Swapping side chains on a minibinder for a Fictibacillus transcriptional regulator

The binder covers a patch of helices and adjoining loops on its target, a transcriptional regulator from Fictibacillus. Aromatic rings lie there among small and polar residues, and the 81-residue binder meets them with its strands and loops. All structures and outcomes here are computed predictions, and none comes from an assay.

Target sequence: MPLSDKQIKAMEQKREKILQQAIILFAEQGYESTTIAKVAKASGVSFGSVFTYFENKDQLFYHAVTEPLNTVFKVDLLDFDPEAEDLLAEIKSMIDNHIRIFIEMRTYLQLVVQVIGQHTKFPEPFKELDDFSIEFIQKLILIITNAQRRCVLEDSDADLTATAYLGFLLGIRLTFTDYAVSRIWEKLKIPAFQLLYPKR

Starting binder: SLRAKLVLKMDSSFGIYYKVFFADEDADPDVDGAEVVVVFKLDENGELKVVSVDPKSDDELSDEEREELIREAREFIKENA

Folding the sequences together gives this model.
Amino acid sequence: MPLSDKQIKAMEQKREKILQQAIILFAEQGYESTTIAKVAKASGVSFGSVFTYFENKDQLFYHAVTEPLNTVFKVDLLDFDPEAEDLLAEIKSMIDNHIRIFIEMRTYLQLVVQVIGQHTKFPEPFKELDDFSIEFIQKLILIITNAQRRCVLEDSDADLTATAYLGFLLGIRLTFTDYAVSRIWEKLKIPAFQLLYPKR
Amino acid sequence: SLRAKLVLKMDSSFGIYYKVFFADEDADPDVDGAEVVVVFKLDENGELKVVSVDPKSDDELSDEEREELIREAREFIKENA
Repeated sequence: MPLSDKQIKAMEQKREKILQQAIILFAEQGYESTTIAKVAKASGVSFGSVFTYFENKDQLFYHAVTEPLNTVFKVDLLDFDPEAEDLLAEIKSMIDNHIRIFIEMRTYLQLVVQVIGQHTKFPEPFKELDDFSIEFIQKLILIITNAQRRCVLEDSDADLTATAYLGFLLGIRLTFTDYAVSRIWEKLKIPAFQLLYPKR
Repeated sequence: SLRAKLVLKMDSSFGIYYKVFFADEDADPDVDGAEVVVVFKLDENGELKVVSVDPKSDDELSDEEREELIREAREFIKENA
């Protein structure tokens, strides 16, 4: 018997609510302290019904890390053009966008930095994050090298520059996890830009 | 006492899972009454490997309790799935 379109949409909405609450709990309490029962309670659903959407806690955690990565975070972080006509403007726009993402996705990014810091305990979700970080750094290297060739940035090691830039954003997120201050994050665009060695 | 009440098969990108829902002996066979869920994954040889035993309660299950739940869950799958 086929499900109606309304039934399918309702199931998808409930699944998404469970996943959103799991992200929050994993981010705030950690993997070990989060149970399926706590996720169910936070989601307003029964304990057993969570298992109709997710295989178990390990797979729920995997989905909590990887689904926002693939649907939103990855797409938004890669939204810049290394071949833009005005690379100075493009780089400034890119930095503004990255700062905005780090403000808006605070809870998810708190989970991301936990997985990175404990990657030996979470090899499967870490692999997905690591694969993306390689792709992101490669695209950063491209815009940095192009900007160096156009004399927008000083000549320097583009790989180290890209790595330092990502490390800066992640390090600030890690250091100020409880700091809900968009004003300080807005000011971080200045040092983020200086890390790229702009020409005078 | 808890009894196996329901088994659900989940076919996912990570494999085929069987989930056995345990509830009080008098409870209806639905997911909402579950007090423990035992999760198996079907391996490449067709064997059910235990993935997790998830109690609703914060109380820890003894090794003996876990093994009894697993045994009953395997039997339930053979009879009902």

Each round changes the binder and is compared with the running best, initially the starting design.

1. Problem: What does Lys19Gln, in the binder's second strand, do to the complex? Solution: It is predicted to destabilize it greatly. Lys19 packs against target Phe51 and hydrogen-bonds to the backbone of Phe51 and Phe54, whereas the variant has no reliable placement. Glutamine is shorter and uncharged, so it probably cannot replace an amine reaching toward backbone carbonyls. Lys19 stays.

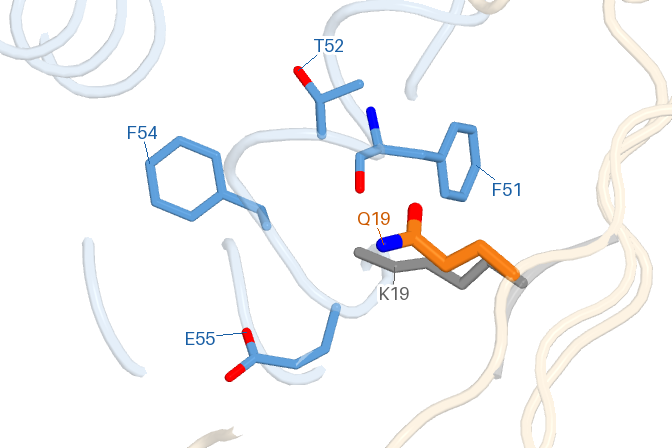
Lys19Gln on the earlier design's pose near target Phe51, Thr52, Phe54 and Glu55, with the old side chain gray, the new one orange and target residues blue. Here and below, any dashes link polar atoms that lie close in one sampled model; the description keeps to bonds found in a majority of the models.

2. Problem: How do the loop swaps Asp32Glu and Lys56Asp fare together? Solution: The pair is predicted to destabilize the complex and is dropped. Asp32 hydrogen-bonds to target Ser46, but the longer Glu32 only grazes Ser46 and Ser49. Asp56 rests on target Phe47, as the lysine does. Binder Met10 also loses target Thr52, and binder Val31 loses Ser49. The missing hydrogen bond may matter, though neither swap is tested alone.

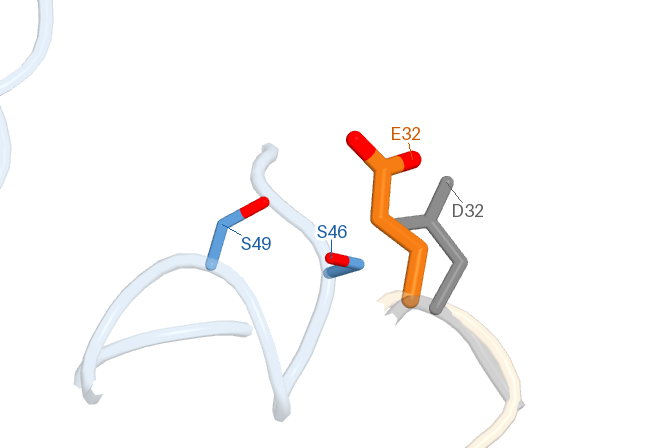
Asp32Glu beside target Ser46 and Ser49.

3. Problem: What follows from Ala34Val in a loop and Val37Arg in the third strand? Solution: A large destabilization is predicted, so neither is kept. Ala34 only brushes target Phe47 and Gly48, while Val37 packs against Phe47 and Phe51. The variant cannot be positioned with confidence. A long, charged arginine may suit this aromatic surface poorly, but Val34 could share the blame.

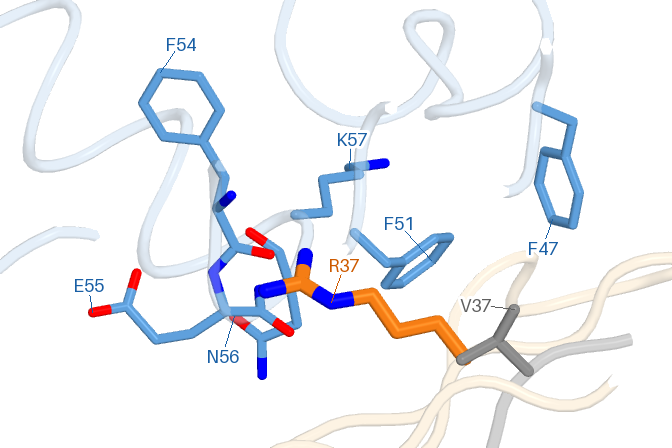
Val37Arg on the earlier pose, with target residues including Phe47 and Phe51.

4. Problem: What happens with Val39Tyr in the third strand and Lys56Phe in a loop? Solution: They are predicted to destabilize the complex severely and are set aside. Val39 sits against target Phe51 and Lys56 against target Phe47, and the model finds no dependable pose with the replacements. The new rings might crowd the target's own, although their separate effects are unknown.

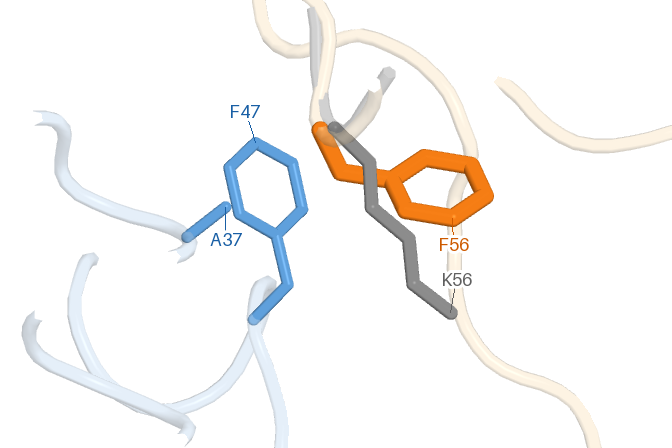
Lys56Phe on the earlier pose, near target Ala37 and Phe47.

5. Problem: How does the complex respond to Phe14Asp in a loop plus Lys19Ile? Solution: It is predicted to be far less stable, and the running best stands. Phe14 lies against target Gln59 and Tyr62, and Lys19 bonds to the target backbone. The variant's placement is uncertain. Isoleucine has no side-chain hydrogen-bond donor and aspartate has no ring, so either swap could be costly.

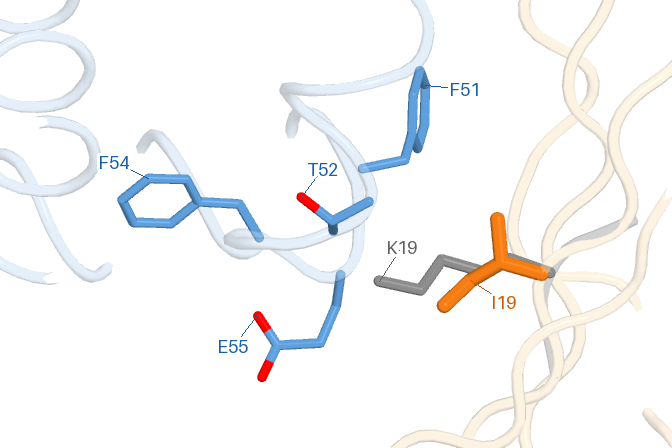
Lys19Ile on the earlier pose, near target Phe51, Thr52, Phe54 and Glu55.

6. Problem: What does Lys56Thr do alone? Solution: This swap is predicted to destabilize the complex sharply and is discarded. Lys56 packs on target Phe47, and no trustworthy pose emerges with threonine. Lost length or charge is an incomplete explanation, since the short, acidic Asp56 keeps that contact in round 2.

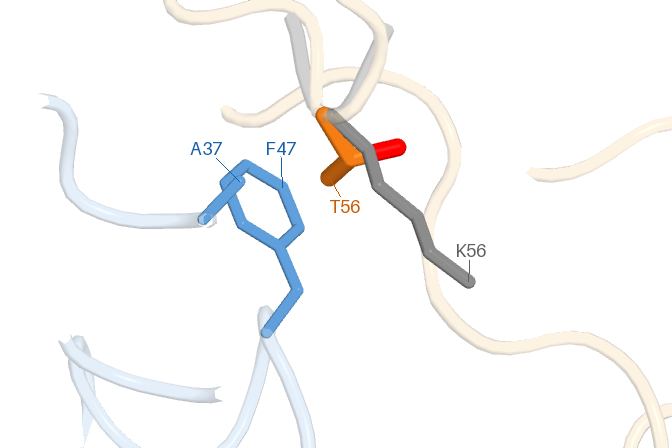
Lys56Thr on the earlier pose, near target Ala37 and Phe47.

7. Problem: What comes of Ser12Thr in the first strand together with Val37Met? Solution: The prediction is a much less stable complex, so both are dropped. Ser12 hydrogen-bonds to target Glu55, while Thr12 only packs against it. Met37 retains valine's contacts with target Phe47 and Phe51, but binder Phe21 loses Phe51 and binder Met10 loses target Thr52. The extra bulk may shift the fit, though the cost cannot be assigned to either swap.

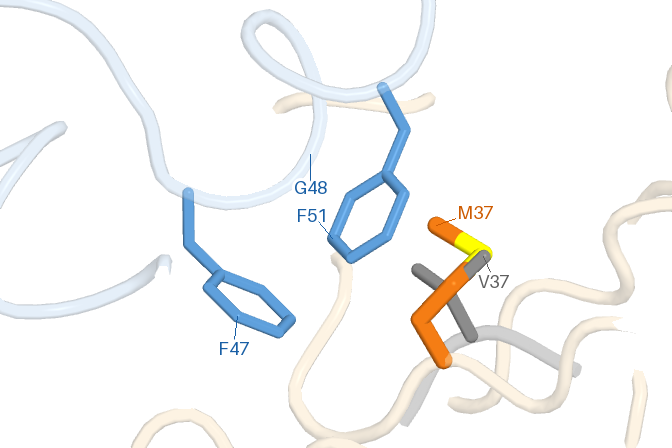
Val37Met beside target Phe47, Gly48 and Phe51.

8. Problem: What is the effect of Phe14Asp by itself? Solution: It is predicted to destabilize the complex heavily, even with Lys19 intact. The phenylalanine covers target Gln59 and Tyr62, while the aspartate variant finds no convincing pose. A small carboxylate probably cannot supply the broad nonpolar face that suits a tyrosine neighbor. Phe14 stays.

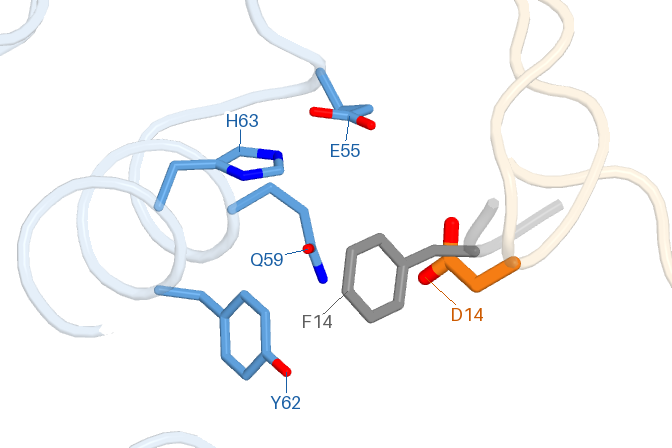
Phe14Asp on the earlier pose, near target Glu55, Gln59, Tyr62 and His63.

9. Problem: How does Met10Tyr, in the first strand, fare? Solution: The complex is predicted to lose stability. Met10 packs against target Thr52, Tyr53 and Glu55, but Tyr10 keeps only Glu55. A flexible chain may follow this surface better than a rigid ring, and methionine is retained.

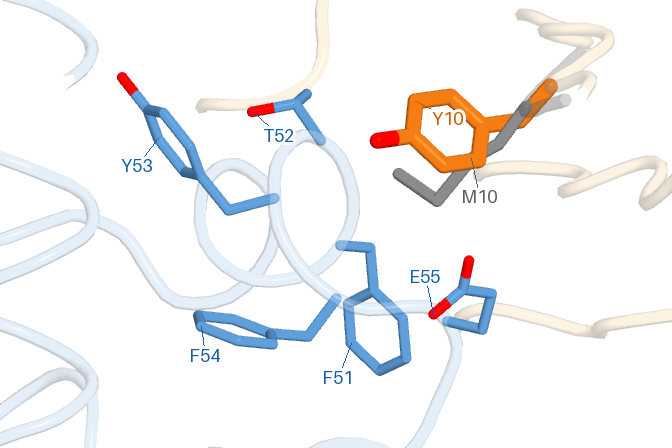
Met10Tyr beside target residues including Thr52, Tyr53 and Glu55.

10. Problem: What does Asp54Ser do in the fourth strand? Solution: It is predicted to destabilize the complex greatly and is not kept. Binder Asp54 rests against target Phe51, and the serine variant has no reliable placement. Serine removes both bulk and charge, but the contacts do not show which matters.

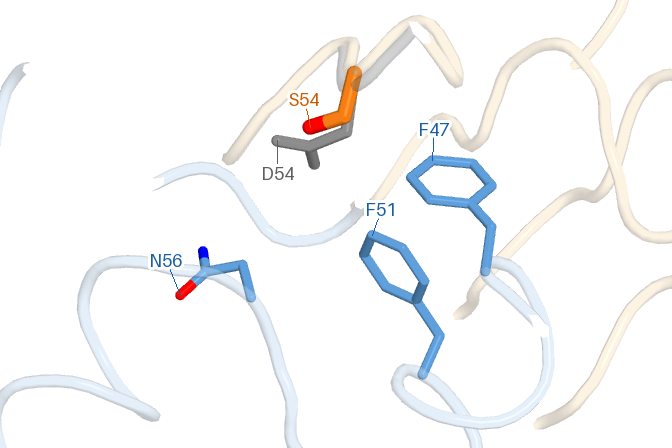
Asp54Ser on the earlier pose, near target Phe47, Phe51 and Asn56.

11. Problem: What results from Val37Lys alone? Solution: Strong destabilization is predicted, and Val37 remains. Valine packs against target Phe47 and Phe51, whereas the lysine variant cannot be placed confidently. Together with the arginine and methionine variants, this suggests that a compact nonpolar side chain fits here, though only lysine is tested alone.

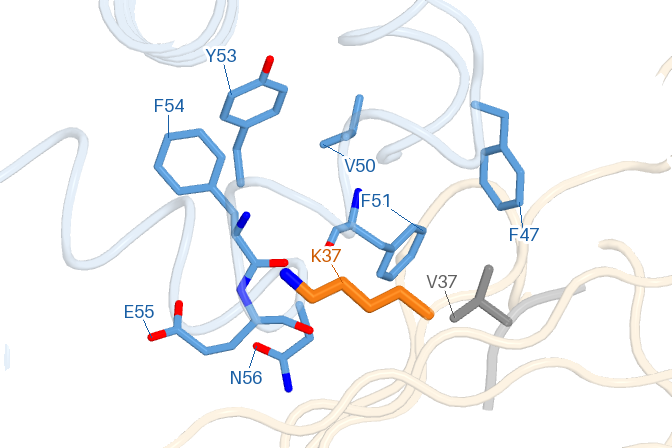
Val37Lys on the earlier pose, with target residues including Phe47 and Phe51.

12. Problem: What does the loop swap Asp28Glu do? Solution: It is predicted to stabilize the complex, and this design becomes the running best. Neither residue makes lasting contact with the target. Glutamate keeps the charge and adds a methylene, perhaps altering the loop, but the contacts do not explain the gain.

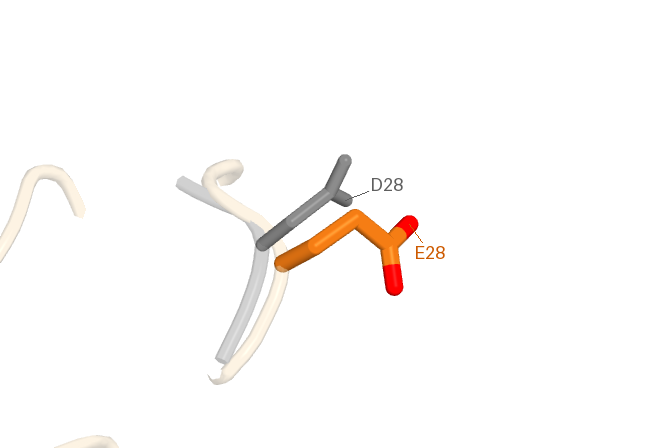
Asp28Glu, with no target residue close enough to be drawn.

13. Problem: How do Gly33Asn in a loop and Pro55Leu in the fourth strand fare? Solution: Together they are predicted to stabilize the complex, and both join Glu28 in the running best. Position 33 has no persistent target contact before or after, and Leu55 only skims target Ala37 and Phe47, as proline does. Binder Asp54, however, now packs on Phe47 as well as Phe51. Replacing glycine and proline changes backbone flexibility and may let this region settle differently, but neither swap can be credited alone.

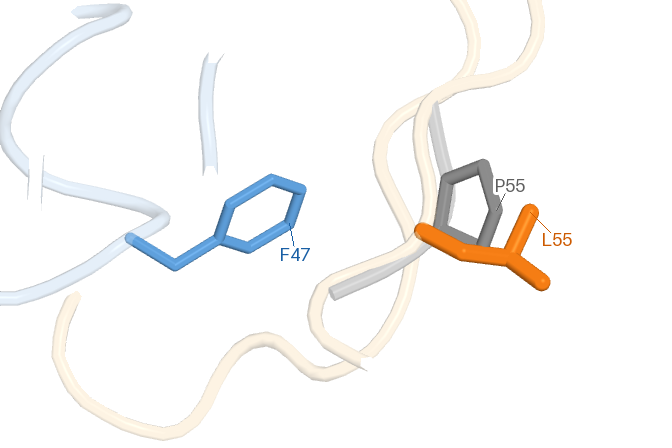
Pro55Leu beside target Phe47.

14. Problem: What happens with Leu55Asn? Solution: The swap is predicted to destabilize the complex severely, so leucine stays. Leu55 makes only glancing contact with target Ala37 and Phe47, yet the asparagine variant has no dependable pose. Proline and leucine are both nonpolar, which may be what this position needs, though such light contacts hardly explain so large a loss.

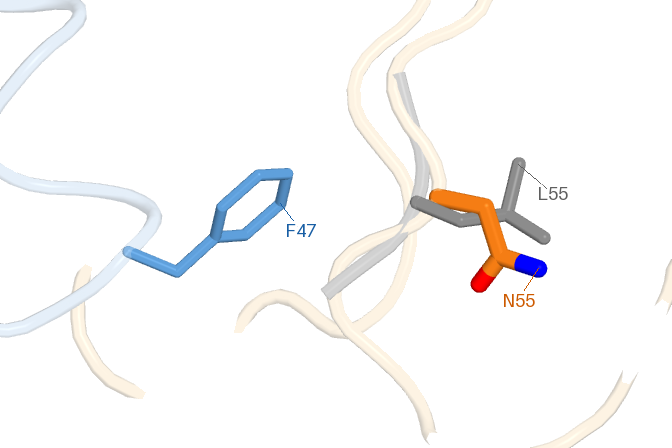
Leu55Asn on the earlier pose, near target Phe47.

15. Problem: What do Glu35Arg in the third strand and Asp54Ser do together? Solution: They are predicted to destabilize the complex and are not kept. Arg35 grazes target Phe47, as glutamate does, and Ser54 retains aspartate's packing on Phe47 and Phe51, so the contacts leave the loss unexplained. Unlike in round 10, the serine variant holds a pose, but both the background and the accompanying swap differ.

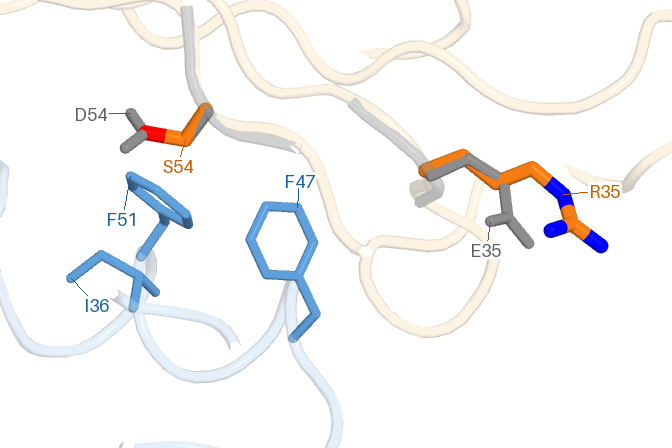
Asp54Ser and Glu35Arg near target Ile36, Phe47 and Phe51.

The best design overall comes from round 13 and carries Asp28Glu, Gly33Asn and Pro55Leu. It is predicted to form a more stable complex than the starting design, with a confidently modelled interface.

Final binder: SLRAKLVLKMDSSFGIYYKVFFADEDAEPDVDNAEVVVVFKLDENGELKVVSVDLKSDDELSDEEREELIREAREFIKENA

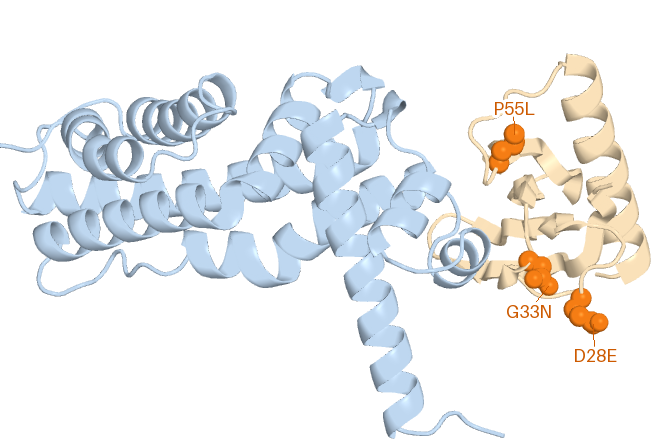
The whole final complex, with the target pale blue, the binder pale orange and side chains that differ from the start as orange spheres.

The predictions favor a binder that covers target Phe47 and Phe51. Binder Val37 packs on both, with Phe21 and Val39 on Phe51, while Lys19 reaches the Phe51 backbone. Compact nonpolar residues appear to suit positions 37 and 39, and lysine suits 19. Asp54 and Lys56 are also preferred beside these rings, for less clear reasons.

Around this center, the models favor the ring of binder Phe14 against target Gln59 and Tyr62, and flexible Met10 against target Glu55. They also retain short hydrogen-bonding side chains, binder Ser12 to Glu55 and binder Asp32 to target Ser46, though these are only changed in pairs.

The predictions argue against long charged residues at binder position 37, glutamine or isoleucine at 19, aspartate at 14, tyrosine at 10, serine at 54, asparagine at 55 and threonine at 56. They favor preserving the main contacts and varying the periphery, where Glu28 and the pair Asn33 and Leu55 bring computed gains with little or no direct contact.